# Side-chain replacements in a minibinder against a polyubiquitin-like protein

A loop methionine sits at the edge of the binding site on the target, a polyubiquitin-like protein from Otophysi. Beside it, strands present a hydrophobic patch bordered by arginines. All structures and binding outcomes here are computational predictions, and none comes from an assay.

Target sequence: MDLSVKLMTGECHSVRVSPGATVGELKHAVAQTLNETLSSIRLATNGLQRTILDNNSAFLSSFGLSHGSTVMLLVRKLFQVFVRNEKGQTKTYDVSEEETVDELKTKVYNKERTPIDQMRLVCGGKQLDSGTLKDYNIQSGSTIHMTLRLRGG

Starting binder, 89 residues: MDEEDAGTPEGQKRLGKRIQDEVDLHMDAMEVFDGPNIDKKLLRRLKKILRKIKRRAKKNPEKAKELLKILKKVQKEITKMLIKSLDAQ

Co-folded model of the target and the binder:
């Protein structure tokens, strides 16, 4: 069956799934069609009952979805940045342009366990102290260097 | 041809209609994705802004390009709010 996936921008995409597909299978097909990650999308139906499609094992037919049905799609655009730790290991982080430096430091702490008060992040020769990643012109594929906090840089 | 150019009166009218349709879509999405963890103050504020944008796009299509810029900022805030609410469960 073909579903009309409608974005908040008004864009529509036709996504084909089997009539017996689950919510999880639809999410995968939508993510692949839009070149998005599963974590960046949320789906809901605006059919007979307005329902968030958050149970991945549920069958789409249980929500009355059939050929030509519309689903609504929320996308929070994420891009990847790299953080190279003090040992030279590089790890990937999914971030948004609106993400704050503090939120990024929390994500780095969750993977590296470096205490935030000892963590120094540097990108493009600038130390990341406050504000958003956008304020430092951090883009998809940017490399951020993590060092331990130093007394004078 | 791409007809989203707001440099002509016809283009402005088309863009104004698109803005109105996008507002309606966001109003629907906020009803569908509304959950117990949503920031109700922010929801009410964003709905008010969207209704104003829709009225302005209908009444003043010559302002459509300006209104689209405002709408794109509001769309980002709505999406952030809805996803945060869904993830807080």

In the starting model, binder helix 1 places Leu25, His26 and Ala29 against that methionine, Met8, and rests Phe33 on target Arg42, Leu43, Ala44, Ile52 and Leu74. Binder helix 3 adds Leu82, Ile83 and Leu86. Salt bridges join binder Glu31 and Asp87 to target Arg50 and Arg42, respectively. Each step alters the baseline, the best binder so far, and is compared with it.

Step 1. With Ala29→Ile/Phe33→Met, predicted affinity falls sharply. The variant cannot be placed reliably on the target, so its contacts are unknown. Isoleucine may crowd target Met8, and methionine may cover the strands less well than an aromatic ring, but the two effects cannot be separated. The start remains the baseline.

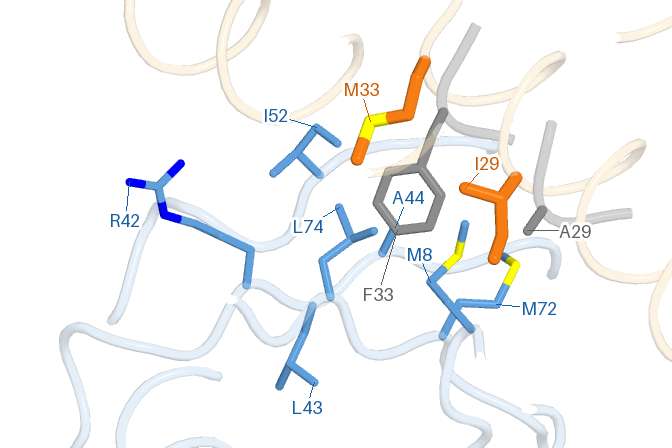
Ala29→Ile/Phe33→Met, with old side chains gray, new ones orange and target residues blue, including Met8, Arg42, Ala44 and Leu74. These views use one predicted model apiece and draw its polar contacts as dashes; the text counts only contacts that most of the models share.

Step 2. Gln75→Gly/Leu82→Arg is predicted to destabilize the complex severely. In the baseline's helix 3, Gln75 grazes target Met8 and Thr9, while Leu82 lies against target Leu74. No dependable pose emerges for the variant. Glycine may loosen the helix, and arginine may put a charge on a nonpolar surface. Neither is kept.

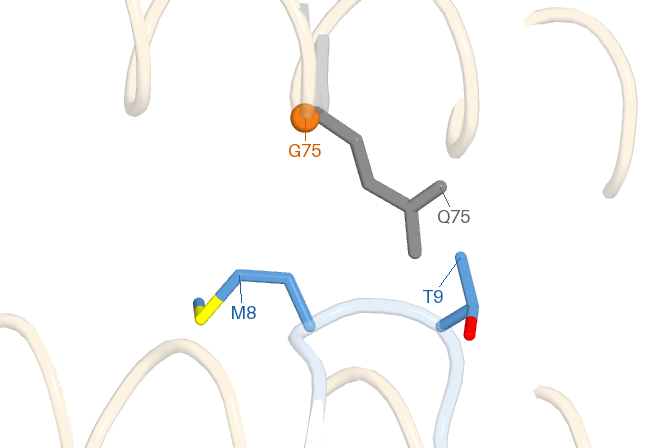
Gln75→Gly near target Met8 and Thr9, with the variant laid onto the earlier pose.

Step 3. Glu22→Leu is predicted to boost binding greatly. This helix 1 position goes from brushing target Thr9 to lightly touching Met8, Thr9 and Gly10, while binder Glu31 loses its packing against target Arg50. Such faint contacts do not explain so large a gain, though removing a charge beside the loop may help. The variant becomes the baseline.

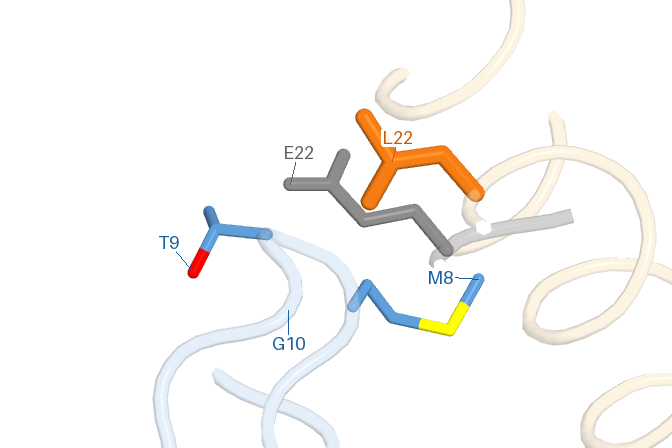
Glu22→Leu beside target Met8, Thr9 and Gly10.

Step 4. After Leu86→Met, predicted affinity falls. Leucine, near the end of helix 3, contacts target Arg42 and Ile52, whereas methionine keeps Arg42 but trades Ile52 for Leu74 and Arg76. Among other shifts, binder Asp87 gains a salt bridge to target Arg76, and binder Phe33 and Ile83 lose target Leu43 and Leu74, respectively. The longer chain may abandon a useful contact and disturb its neighbors. It is dropped.

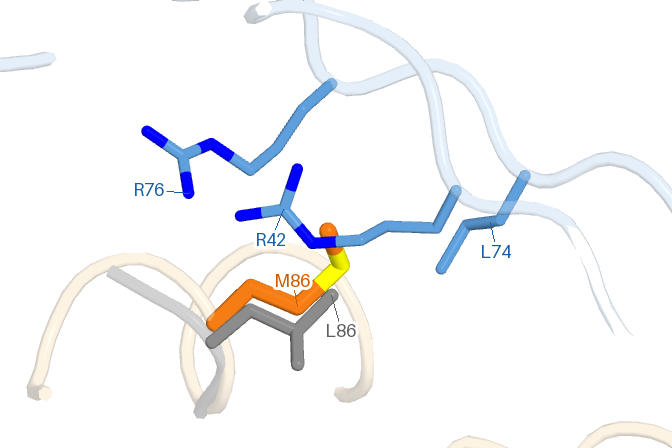
Leu86→Met with target Arg42, Leu74 and Arg76, the old binder laid onto the new pose.

Step 5. Gly35→Asn/Leu86→Val is predicted to stabilize the complex. In the binder loop after helix 1, glycine has no lasting target contact, but asparagine reaches target Ile52. The shorter Val86 keeps Ile52 and releases target Arg42, and binder Val32 loses target Asn46. Fuller coverage of Ile52 is a plausible reason, although neither replacement is tested alone. Both enter the baseline.

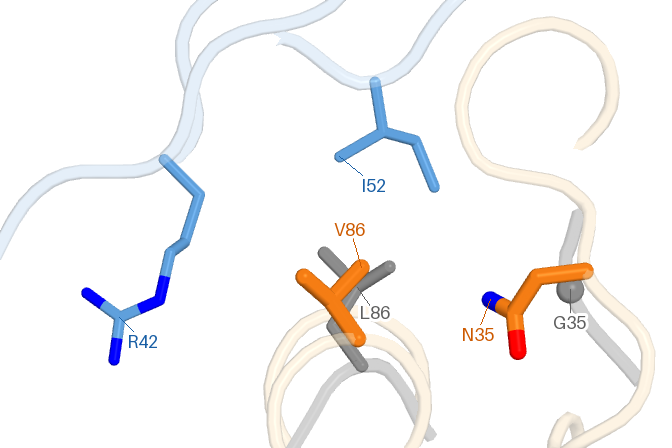
Gly35→Asn/Leu86→Val with target Arg42 and Ile52.

Step 6. His26→Phe/Asp28→Val leaves predicted affinity about level. On helix 1, phenylalanine rests on target Met8 as histidine does, and valine, like aspartate, only skims target Met72. The added hydrophobicity finds no new partner, and the baseline stands.

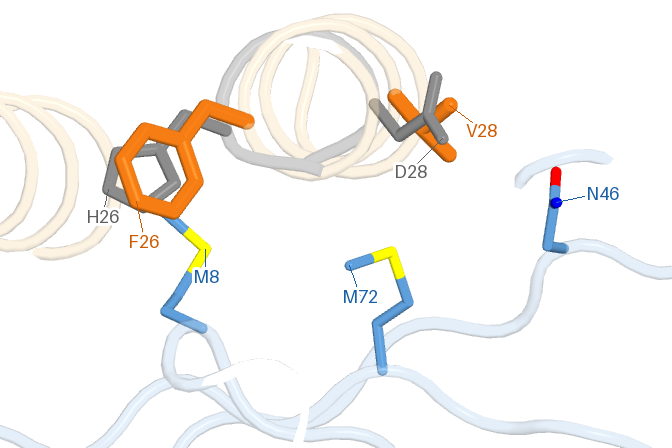
His26→Phe/Asp28→Val with target Met8, Asn46 and Met72.

Step 7. Ile83→Phe makes little difference to predicted binding. The ring retains isoleucine's contacts with target Arg42, Leu74 and Arg76 and adds Ser40, Ile41 and Val75. Binder Phe33 gains target Ile52, but binder Gln75 and Ile78 come off target Met8. Gains at one end of the helix 3 interface may offset losses at the other. Ile83 stays.

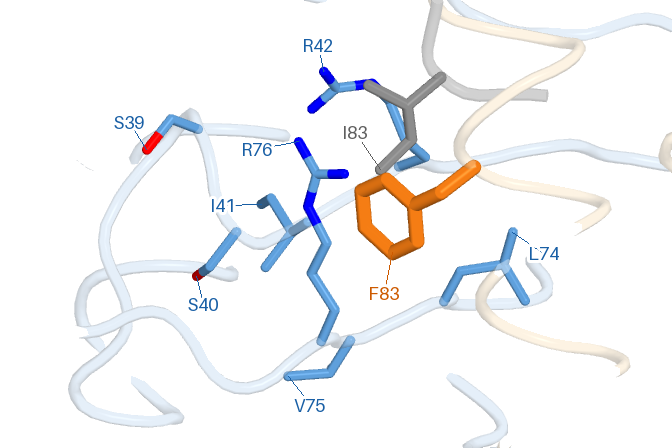
Ile83→Phe among target Ser40, Ile41, Arg42, Leu74, Val75 and Arg76.

Step 8. With Glu31→Asn, the modelled complex is about as stable as before. Glutamate on helix 1 makes a salt bridge and a backbone hydrogen bond with target Arg50, which asparagine scarcely reaches. The charge pair may earn little beyond the cost of shedding its water. The replacement is not carried forward.

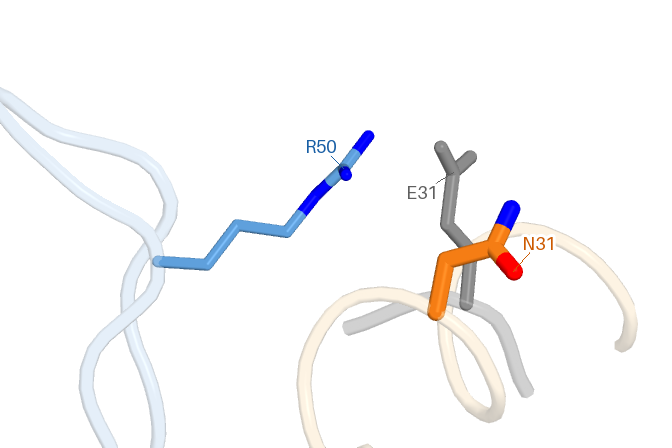
Glu31→Asn next to target Arg50.

Step 9. For Leu22→Asn/Gln75→Arg, predicted affinity holds roughly steady. Binder position 22 exchanges packing against target Thr9 for a hydrogen bond to the backbone of target Met8. Binder Gln75 lies against Met8, whereas arginine only brushes Met8 and Thr9. Position 22 apparently need not be hydrophobic, unless the replacements compensate for each other. The baseline is unchanged.

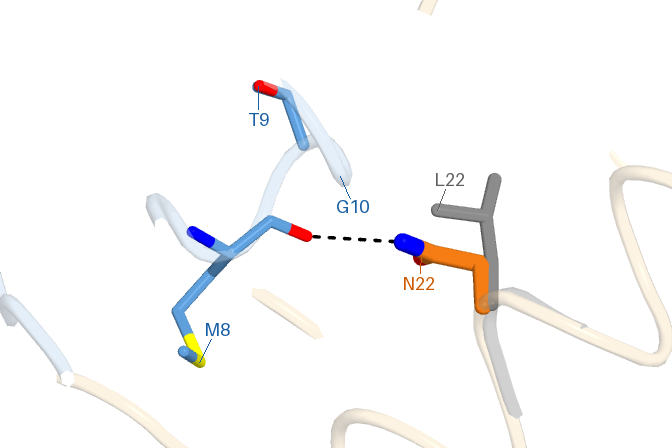
Leu22→Asn beside target Met8, Thr9 and Gly10.

Step 10. Leu22→Met/Ala29→Gly is predicted to diminish binding. Leucine's contact with target Thr9 and alanine's with target Met8 and Met72 all become glancing. Binder Val32 picks up Met72, while binder Gln75 loses Met8. Removing alanine's methyl group could leave a gap and make helix 1 more flexible, though methionine may share the blame. Both are set aside.

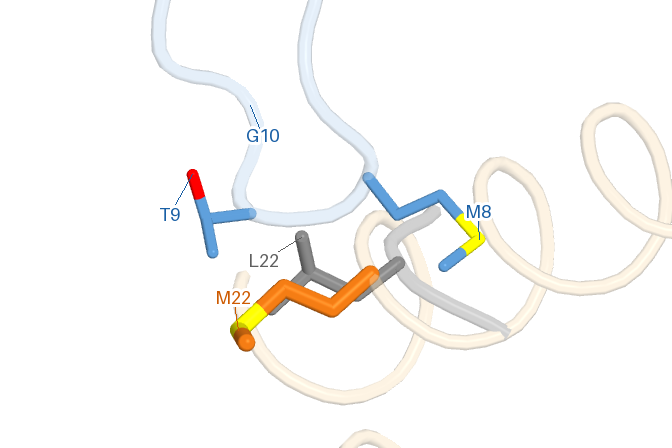
Leu22→Met beside target Met8, Thr9 and Gly10.

Step 11. Leu82→Phe/Val86→Ile has no clear effect on predicted affinity. Phenylalanine takes over leucine's contact with target Leu74, and isoleucine keeps target Ile52 while adding Arg42. This part of helix 3 seems to accept larger nonpolar groups without benefiting from them. The baseline keeps Leu82 and Val86.

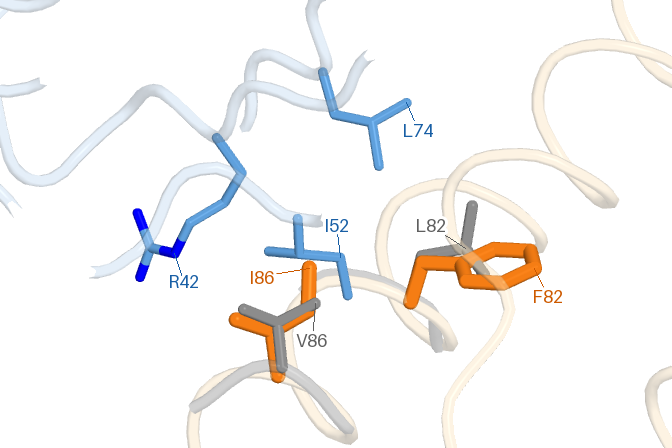
Leu82→Phe/Val86→Ile with target Arg42, Ile52 and Leu74.

Step 12. On making Leu22→Phe/Leu25→Tyr, predicted affinity falls steeply. Binder position 22 spreads from target Thr9 onto Met8 and Gly10. Tyrosine keeps leucine's contacts with target Lys6 and Met8, adds Leu7 and Met72, and hydrogen-bonds to the Lys6 backbone. Binder His26 and Val32 also gain contacts, but binder Phe33 and Ile83 lose target Arg42, and binder Ile78 loses Met8. The two rings may shift the binder toward the loop at the expense of packing elsewhere. The pair is discarded.

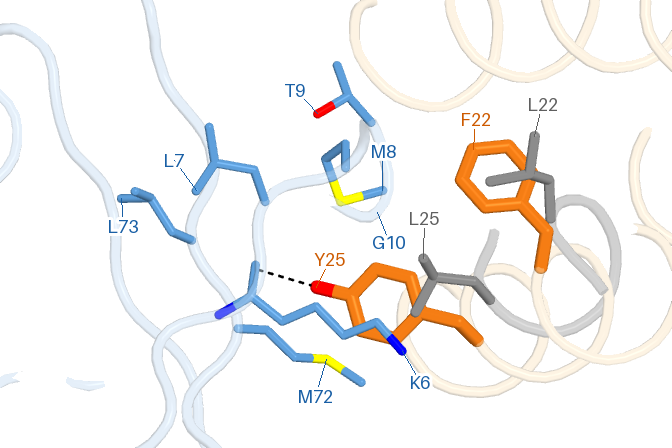
Leu22→Phe/Leu25→Tyr with target Lys6 through Gly10, Met72 and Leu73.

Step 13. Asp34→Met is predicted to destabilize the complex. Aspartate in the binder loop grazes target Ile52, and methionine finds no consistent partner. Binder Leu22, Val32 and Ile78 lose target Thr9, Thr45 and Met8, respectively, though Val32 gains target Met72. The local contacts offer little explanation, so the effect may be indirect. Asp34 stays.

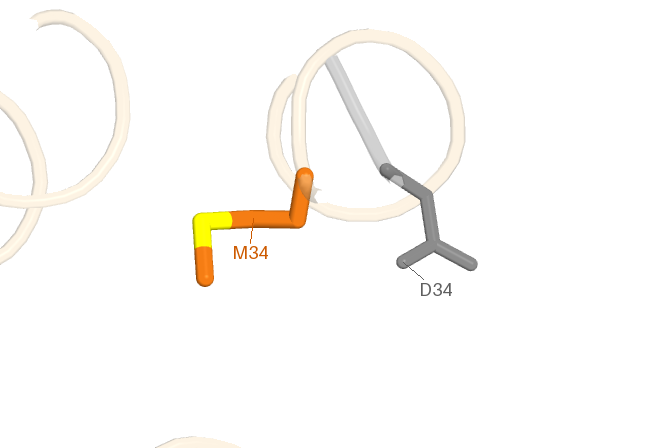
Asp34→Met, with the old binder laid onto the new pose and no target residue near enough to draw.

Step 14. Glu31→Ala leaves predicted binding essentially as it is. The salt bridge and backbone hydrogen bond to target Arg50 give way to a faint touch. Together with step 8, this suggests that the pairing is dispensable. Alanine is not adopted.

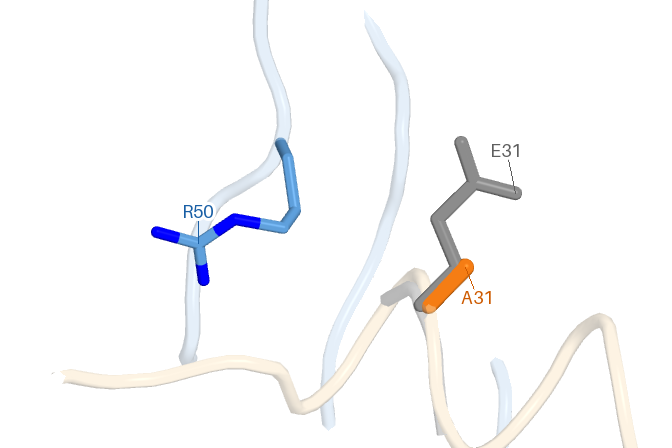
Glu31→Ala next to target Arg50.

Step 15. With Asp34→Ile/Lys80→Glu, predicted affinity hardly moves. Isoleucine skims target Ile52 just as aspartate does. On helix 3, lysine leans on target Arg76 and forms a salt bridge with target Glu103, while glutamate bridges to Arg76 instead. Either charge finds a partner, which may explain the tolerance. The baseline holds.

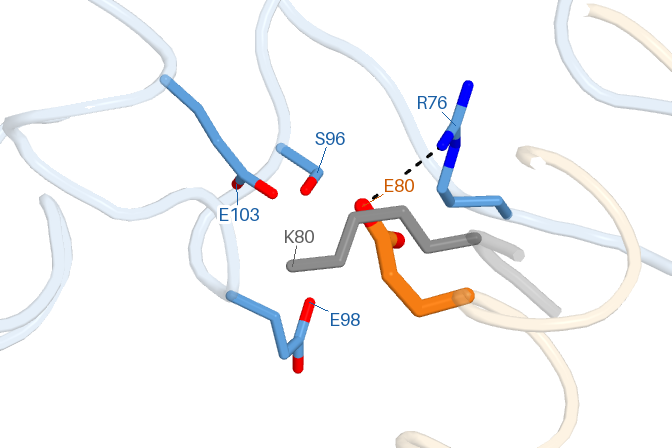
Lys80→Glu with target Arg76, Ser96, Glu98 and Glu103.

Step 16. Gln75→His is predicted to be about neutral for binding. Both side chains lie against target Met8, so one medium-sized polar group seems to serve as well as the other. Gln75 is retained.

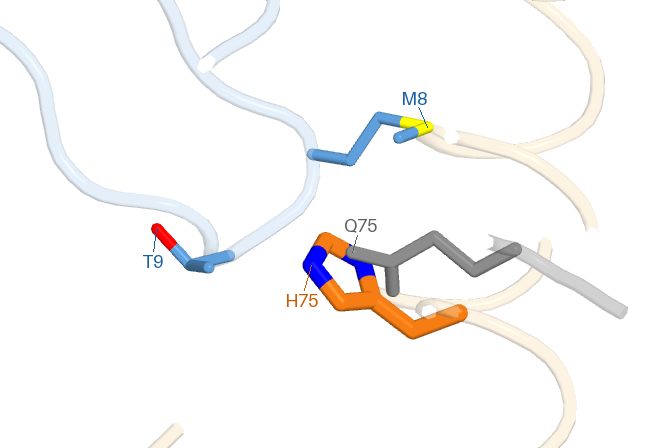
Gln75→His near target Met8 and Thr9.

The best design overall is the baseline from step 5, carrying Glu22→Leu/Gly35→Asn/Leu86→Val. Its predicted affinity is far above that of the start, and its interface is modelled with confidence.

Final sequence: MDEEDAGTPEGQKRLGKRIQDLVDLHMDAMEVFDNPNIDKKLLRRLKKILRKIKRRAKKNPEKAKELLKILKKVQKEITKMLIKSVDAQ

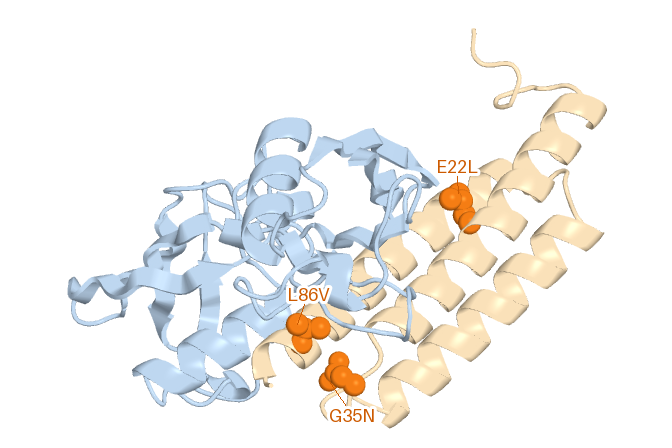
The whole final complex, with the target pale blue, the binder pale orange and the side chains that differ from the start as orange spheres.

The predictions favor a binder that covers target Met8 and the neighboring strands with closely fitted, mostly nonpolar side chains. Binder Leu25, His26, Ala29, Gln75 and Ile78 surround Met8, while binder Phe33, Leu82 and Ile83 converge on target Leu74. At binder position 22, uncharged leucine is strongly preferred to glutamate, and asparagine appears acceptable. Target Ile52 is best served by binder Asn35 together with a branched aliphatic residue at position 86. At the rim, binder Asp87 pairs with target Arg42, though its value is untested, and positions 31 and 80 seem not to need a particular charge.

The predictions disfavor methionine at binder position 34 or 86. They also caution against aromatic rings at both 22 and 25, enlarging or shrinking Ala29, giving up Phe33, and combining glycine at 75 with arginine at 82, although these warnings all rest on paired replacements. Extra contacts do not reliably raise predicted affinity, particularly when they cost packing elsewhere.